# Side-chain replacements in a minibinder for a hemerythrin-like protein

The target is a hemerythrin-like domain-containing protein from Gammaproteobacteria.

Target sequence: MTTIDDLHSQNHEILELSRVLNYLISDRLICDTCTAKDVFFAYMDSARKHLEQEDREIYAPLLTKGDKNCRQVADRFMSGSREIKRMIDHHMKRWTRPGRQELRIADHDGFISETQELTRLMEDRIVDEAEKLYPMIRKLTGNEIRAH

Starting binder: MEEFIEELKNNKDITDYELLREIFKNADDELFEAVAKAVKGSEDKFGILRFIQKSAVYAKKLAESEEEKEKIDEVQKRFVFAFVDVLRELSKQ

Folding the sequences together gives this model.
């Protein structure tokens, strides 16, 4: 059973990982360490899994029990989720070795810039989830999100 | 450990690389708890993170074996994820 509190906890972890990740990659001495790599993959995995769990589990109340505004909000957030997941996939293809948890950073400035852009978009979404999406869901189902 | 924590709190440049090697090689739960307390009380938490990460890089340069380098990497990673946990704890308050 997924709860709104669980989703907030995931978002807090993703936010803190993004702050640490961006700090680690900005220092060239530190960016090439195993630790920076581990944080990079932890962030991307956590962000993707969060969005996938939401796609599977949280939109049904808005689509079936909500009014027209709830359905429009659900559609917007589902579209945003798809876009961010696509950006994560593109980012992983560009900067990692296929089938391995290895970074391949030939262009450090480009890696930093693209990672910062991606984390900023995810951070913006996390704010929107807390301020708009989750309150609407909580009003319809309470903290425990019921599929039906 | 006390000297390391004092330098960490002051965000000073790293000067005693052999001390750093010994600290990372022998890191235990007491050290991680002391660092977590220092992070919680710091006005410059990311400065502490930078100090710790650079300390690990320099300690690793003095490592005498691949096994020691792997230990230092494990300690460095544990510090980073402990740092993340501290930030999450504080954000709930």
């Amino acid at each position: 059973m997924t709860t709104i509190d669980d989703l907030h906890s995931q978002n807090h972890e993703i936010l803190e990982l993004s702050r640490v990740l961006n700090y680690l990659i900005s220092d060239r001495l530190i960016c090439d360490t195993c630790t920076a790599k581990d944080v990079f993959f932890a962030y991307m995995d956590s962000a993707r899994k969060h969005l996938e769990q939401e796609d599977r589990e949280i939109y049904a109340p808005l689509l079936t029990k909500g009014d027209k505004n709830c359905r429009q909000v659900a559609d917007r957030f589902m579209s945003g989720s798809r876009e961010i997941k696509r950006m994560i996939d593109h980012h992983m293809k560009r900067w990692t070795r296929p089938g391995r948890q290895e970074l391949r950073i030939a262009d450090h400035d480009g890696f930093i810039s693209e990672t910062q852009e991606l984390t900023r978009l995810m951070e913006d979404r996390i704010v929107d989830e807390a301020e708009k999406l989750y309150p609407m869901i909580r009003k319809l189902t309470g903290n425990e999100i019921r599929a039906h | 450990m006390e000297e390391f924590i004092e330098e960490l709190k002051n965000n000073k440049d790293i000067t005693d690389y052999e001390l750093l090697r010994e600290i990372f090689k022998n890191a235990d739960d007491e050290l991680f708890e002391a660092v977590a307390k220092a992070v919680k009380g710091s006005e410059d938490k990311f400065g502490i993170l930078r100090f710790i990460q650079k300390s690990a890089v320099y300690a690793k340069k003095l490592a005498e074996s691949e096994e020691e380098k792997e230990k230092i990497d494990e300690v460095q990673k544990r510090f980073v994820f402990a740092f993340v946990d501290v930030l999450r704890e504080l954000s709930k308050q």

All structures and binding effects described here are inferred by computation, not observed.

## 1. Positions 46 and 53

The mutant p.Phe46Tyr + p.Gln53Arg is flagged as probably looser than the starting binder, which remains the running best. Phe46 lies against target Arg19, Val20 and Tyr23, and Gln53 against target Leu24 and Ile30. Adding a hydroxyl and a charge beside these largely nonpolar surfaces may be costly, but the mutant cannot be placed reliably, and neither replacement is isolated.

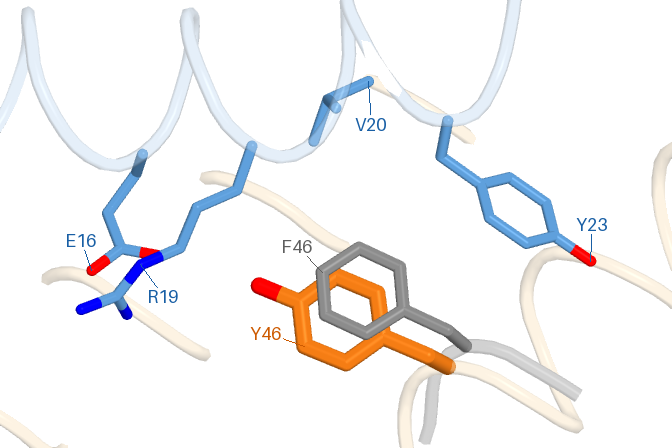
Close-up of p.Phe46Tyr, old side chain gray and new orange, with target Glu16, Arg19, Val20 and Tyr23 in blue. The close-ups each come from a single predicted structure, whose polar contacts are dashed; the text counts only contacts that most of the models share.

## 2. Position 52

After p.Ile52Val, predicted binding improves, and this mutant becomes the running best. Neither side chain touches the target consistently, and a salt bridge from binder Arg50 to target Asp27 disappears. The contacts do not explain the gain.

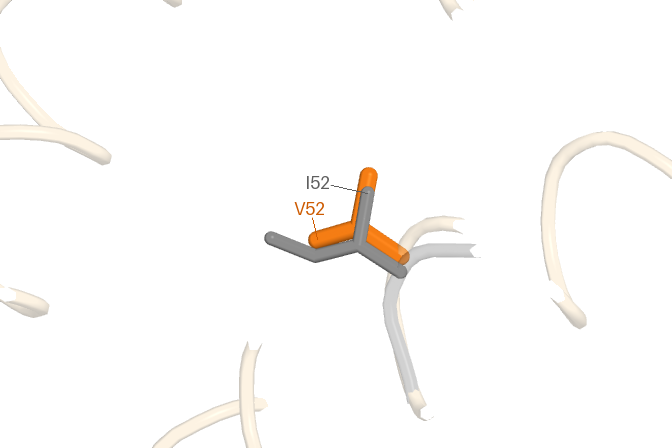
Close-up of p.Ile52Val, with no target residue near enough to draw.

## 3. Positions 76 and 81

The pair p.Gln76Phe + p.Phe81Leu likely disfavors complex formation strongly and is discarded. Gln76 rests on target Thr35, while Phe81 covers target Leu17, Asp38, Val39 and Ala42. No dependable complex emerges. A ring could crowd the first site, or leucine could underfill the second.

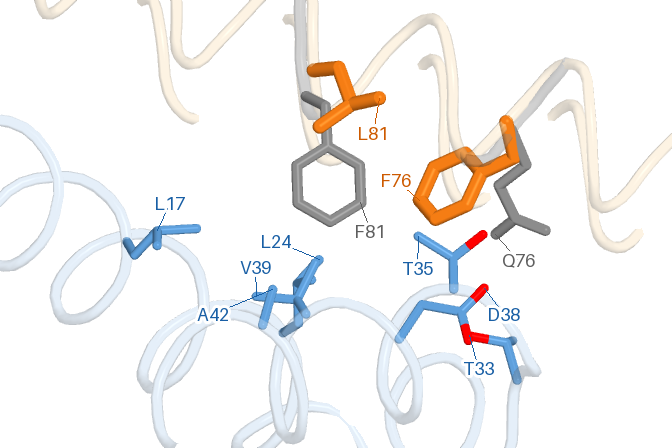
p.Gln76Phe + p.Phe81Leu overlaid on the earlier pose, with target Leu17, Thr33, Thr35, Asp38, Val39 and Ala42.

## 4. Positions 46 and 53

Probably, p.Phe46Ile + p.Gln53Glu leaves the binder holding the target far less tightly, so the running best stands. The ring that meets target Arg19, Val20 and Tyr23 gives way to a smaller, branched group, and a negative charge replaces the amide beside target Ile30. Either could be responsible, as the mutant's binding geometry is unresolved.

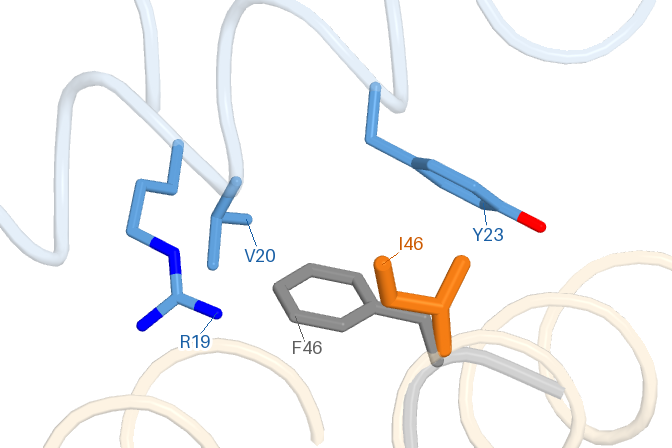
p.Phe46Ile overlaid on the earlier pose, with target Arg19, Val20 and Tyr23.

## 5. Position 84

The replacement p.Val84Ala is flagged as probably looser than the running best and is dropped. Valine fits against target Leu17 and Val20. Alanine presumably leaves a gap in this hydrophobic contact, though the model offers no trustworthy complex to show it.

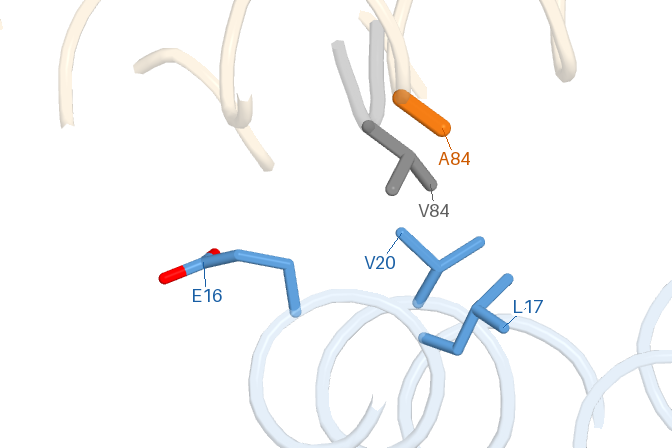
Close-up of p.Val84Ala with target Glu16, Leu17 and Val20.

## 6. Position 53

With p.Gln53Met, predicted binding remains comparable, and the running best keeps glutamine. Gln53 touches target Ile30, whereas the flexible, nonpolar methionine also reaches Leu24, Thr33 and Thr35. Binder Gln76 gains a hydrogen bond to target Thr35, and binder Val84 meets target Glu16. Broader contact evidently need not bring a better prediction.

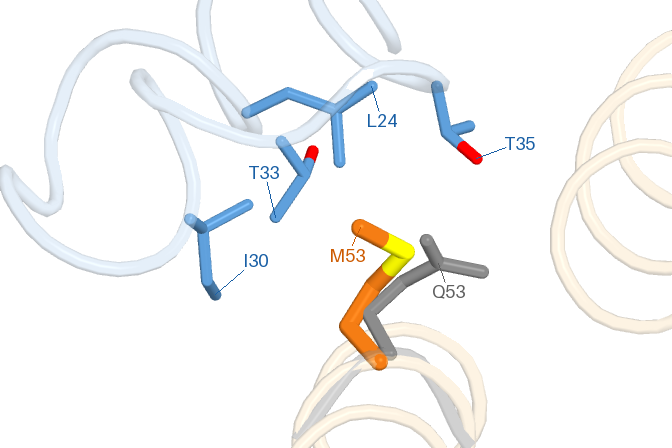
Close-up of p.Gln53Met with target Leu24, Ile30, Thr33 and Thr35.

## 7. Position 49

The replacement p.Leu49Gly likely disfavors complex formation and is not kept. Leucine presses against target Tyr23 and Leu24, and glycine has no side chain to do so. Lost hydrophobic packing is a plausible cause, although the mutant's placement is uncertain.

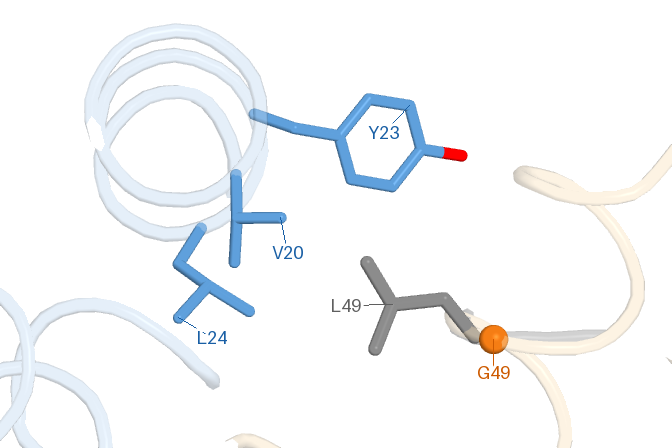
p.Leu49Gly overlaid on the earlier pose, with target Val20, Tyr23 and Leu24.

## 8. Position 88

Probably, p.Arg88Pro leaves the binder attached less tightly, and the running best is unchanged. Arg88 hydrogen-bonds to target Ser9 and lies along Glu13 and Glu16. Proline lacks that reach and, having no backbone amide hydrogen, may distort the binder's fifth helix. No convincing pose is found.

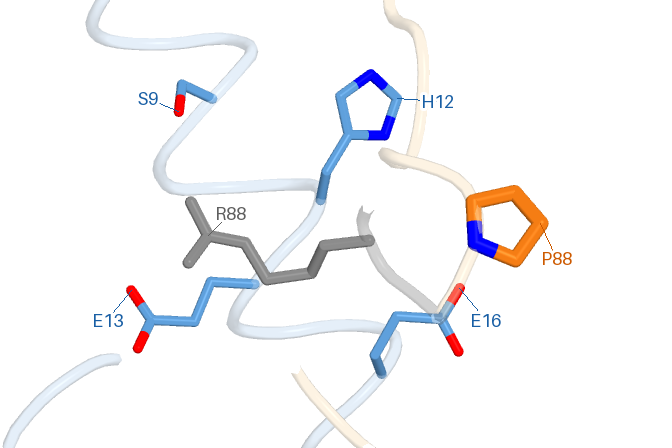
p.Arg88Pro overlaid on the earlier pose, with target Ser9, His12, Glu13 and Glu16.

## 9. Position 88

The mutant p.Arg88Tyr is flagged as probably much tighter than the running best, and takes its place. Tyrosine gives up arginine's contacts with target Ser9 and Glu16, and settles against His12 and Glu13. The gain comes even though binder Asp85 now sits near the similarly charged target Glu13. A broad, rigid ring seems to suit this surface better than a flexible cation, despite the acidic surroundings.

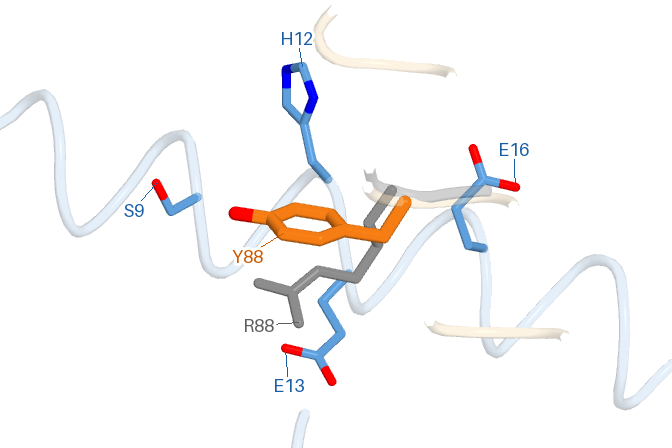
Close-up of p.Arg88Tyr with target Ser9, His12, Glu13 and Glu16.

## 10. Positions 54 and 77

Following p.Lys54Met + p.Lys77Gln, predicted binding deteriorates, and both lysines stay. Met54 adds target Ile30 to lysine's contact with Leu29, but binder Val57 loses touch with Leu29. Lys77 forms a salt bridge with target Asp38 and a backbone hydrogen bond with Thr35, while Gln77 only hydrogen-bonds to Asp38. The missing charge pair is a reasonable suspect, though it is not tested alone.

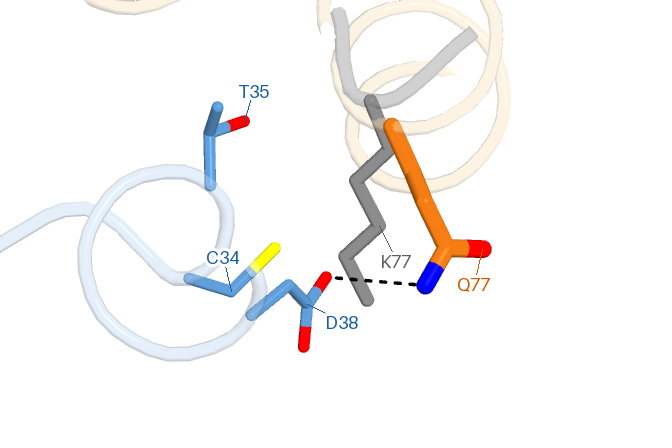
Close-up of p.Lys77Gln with target Cys34, Thr35 and Asp38.

## 11. Position 76

The replacement p.Gln76Ile likely disfavors complex formation strongly, so glutamine is retained. Its contact with target Thr35 has no reliably modelled counterpart in the mutant. Together with the earlier phenylalanine mutant, this suggests that the site prefers a slender polar side chain to a bulky hydrophobic one.

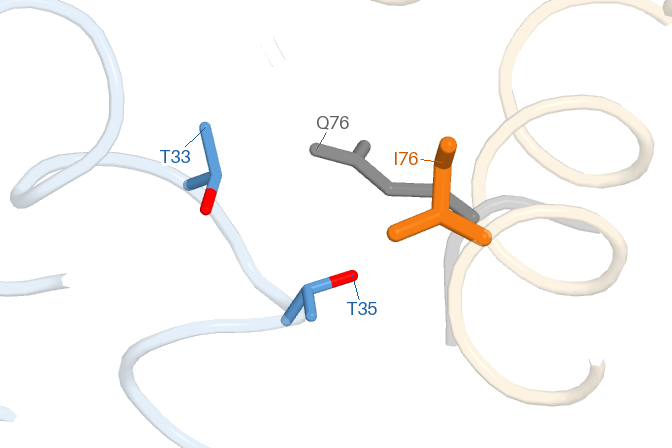
p.Gln76Ile overlaid on the earlier pose, with target Thr33 and Thr35.

## 12. Positions 49 and 80

Probably, p.Leu49Phe + p.Val80Ala leaves the binder gripping the target more tightly, and both replacements enter the running best. Phe49 keeps leucine's partners, target Tyr23 and Leu24. Ala80 loses valine's contact with target Thr35 and only grazes Val20 and Leu24. Binder Phe46 gives up target Val20 and its backbone hydrogen bond with Tyr23, while binder Asp85 is no longer close to target Glu13. The larger and smaller side chains may complement each other, but their contributions cannot be separated.

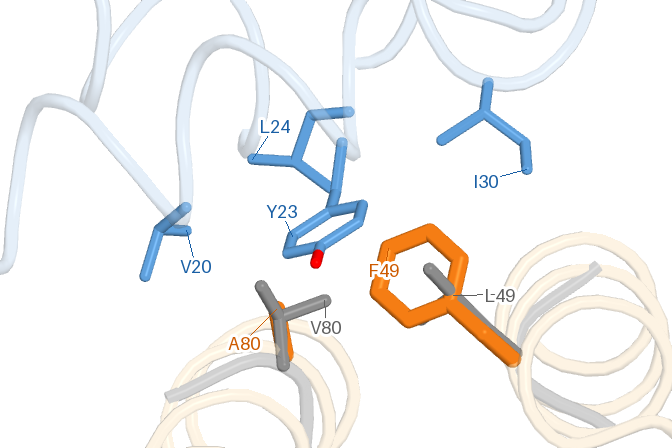
p.Leu49Phe + p.Val80Ala, the old binder overlaid on the new pose, with target Val20, Tyr23, Leu24 and Ile30.

## 13. Positions 58 and 81

The mutant p.Tyr58Lys + p.Phe81Asn is flagged as probably far looser than the running best and is set aside. Tyr58 leans on target Leu29, and Phe81 here spans target Glu16, Leu17, Val20 and Val39. Exchanging both rings for polar groups presumably weakens hydrophobic packing, but no credible complex is available to show where.

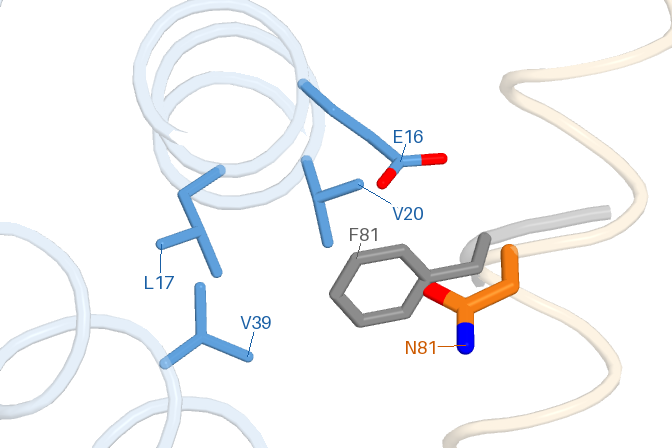
p.Phe81Asn overlaid on the earlier pose, with target Glu16, Leu17, Val20 and Val39.

## 14. Positions 50 and 92

After p.Arg50Gly + p.Lys92Ala, predicted binding improves, giving a new running best. Arg50 rests on target Ile30, whereas Gly50 merely brushes Tyr23. Lys92 has no persistent partner, and Ala92 lightly touches target His12.

Elsewhere, binder Phe46 regains its backbone hydrogen bond with target Tyr23. Binder Lys77 reaches target Cys34 but also nears the positive Lys37, and binder Lys54 loses a salt bridge with target Asp27. Trimming long side chains may let the helices seat better, though these mixed changes give no clear explanation.

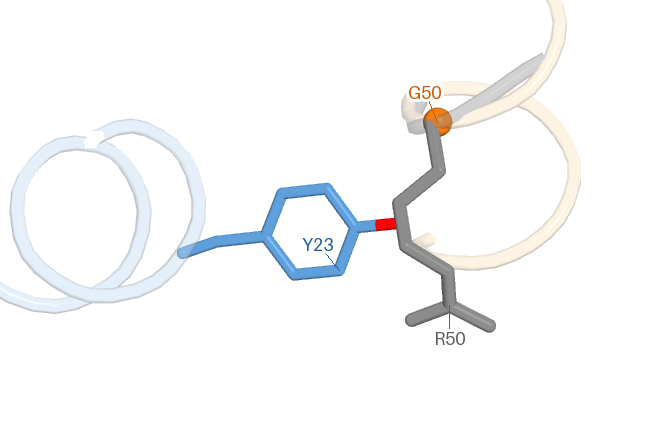
p.Arg50Gly, the old binder overlaid on the new pose, with target Tyr23.

## 15. Positions 54 and 57

The pair p.Lys54Ser + p.Val57Tyr likely disfavors complex formation strongly and is not adopted. Lys54 lies across target Leu29 and Ile30, while serine scarcely reaches Leu29. Tyr57 contacts that same leucine, as valine does. The loss could reflect the missing hydrocarbon stem of lysine, an awkward fit for the ring, or both.

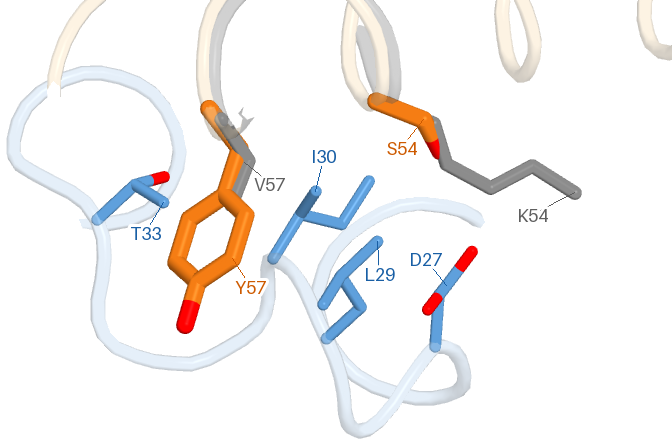
Close-up of p.Lys54Ser + p.Val57Tyr with target Asp27, Leu29, Ile30 and Thr33.

## 16. Positions 83 and 91

Probably, p.Phe83Ile + p.Ser91Thr leaves the binder holding the target much less tightly, and the running best stands. Phe83 touches target Val20, and Ser91 hydrogen-bonds to target His12 and Glu16. Neither new side chain keeps a stable contact, perhaps because branching near the backbone alters the fit.

Binder Lys54, Gln76 and Phe81 gain a salt bridge to target Asp27, a hydrogen bond to Thr33 and contact with Leu17, respectively, while binder Lys77 withdraws from target Cys34 and Lys37. These shifts apparently do not compensate.

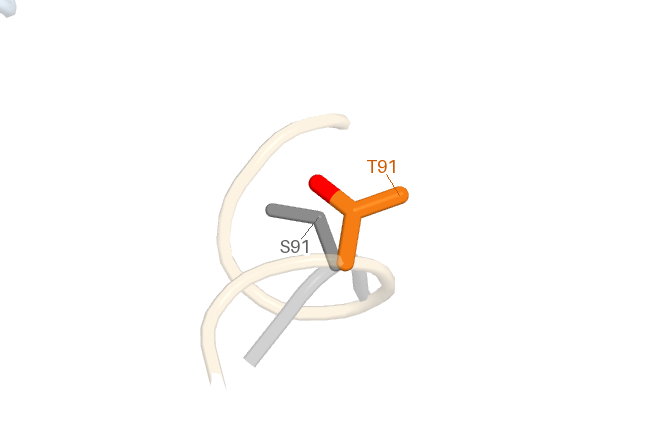
p.Ser91Thr, the old binder overlaid on the new pose, with no target residue near enough to draw.

## The resulting binder

The best design overall is mutant 14, which carries p.Leu49Phe + p.Arg50Gly + p.Ile52Val + p.Val80Ala + p.Arg88Tyr + p.Lys92Ala. Its interface is modelled with confidence, and its predicted binding is far better than that of the starting binder.

Final sequence: MEEFIEELKNNKDITDYELLREIFKNADDELFEAVAKAVKGSEDKFGIFGFVQKSAVYAKKLAESEEEKEKIDEVQKRFAFAFVDVLYELSAQ

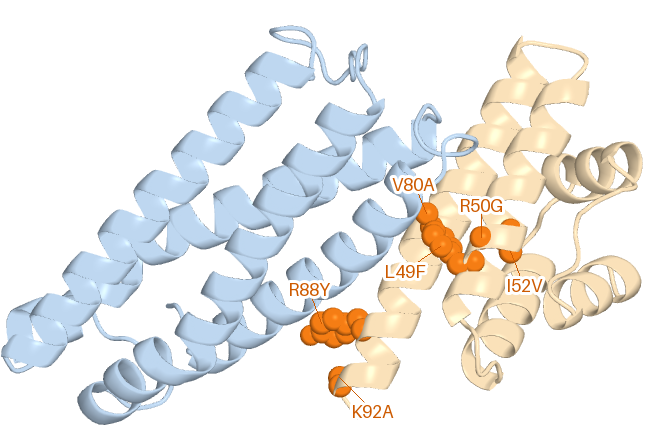
The whole final complex, target pale blue and binder pale orange, with side chains that differ from the start as orange spheres.

## What the target asks of a binder

The predictions favor a largely hydrophobic face on the binder's fourth and fifth helices. Phe46 and Phe49 flank target Tyr23, Phe83 and Val84 cover target Val20, and Phe81 lies over target Asp38, Val39 and Ala42. Gln53, Lys54, Val57 and Tyr58 meet the target loop at Leu29 and Ile30, with methionine an equal alternative at 53.

Toward the edges, the predictions favor tyrosine at 88 against target His12 and Glu13, the clearest gain from a single replacement. They also retain Gln76 beside target Thr35, positive Lys77 opposite target Asp38, and Ser91 bonded to target His12 and Glu16. Small residues at 50, 80 and 92 appear in improved mutants, though never as lone replacements. Val52 helps without steady contact.

The modelled outcomes argue most directly against glycine at 49, isoleucine at 76, alanine at 84 and proline at 88. Paired replacements also caution against charge at 53, loss of lysine at 54 or 77, and replacing the rings at 46, 58, 81 or 83.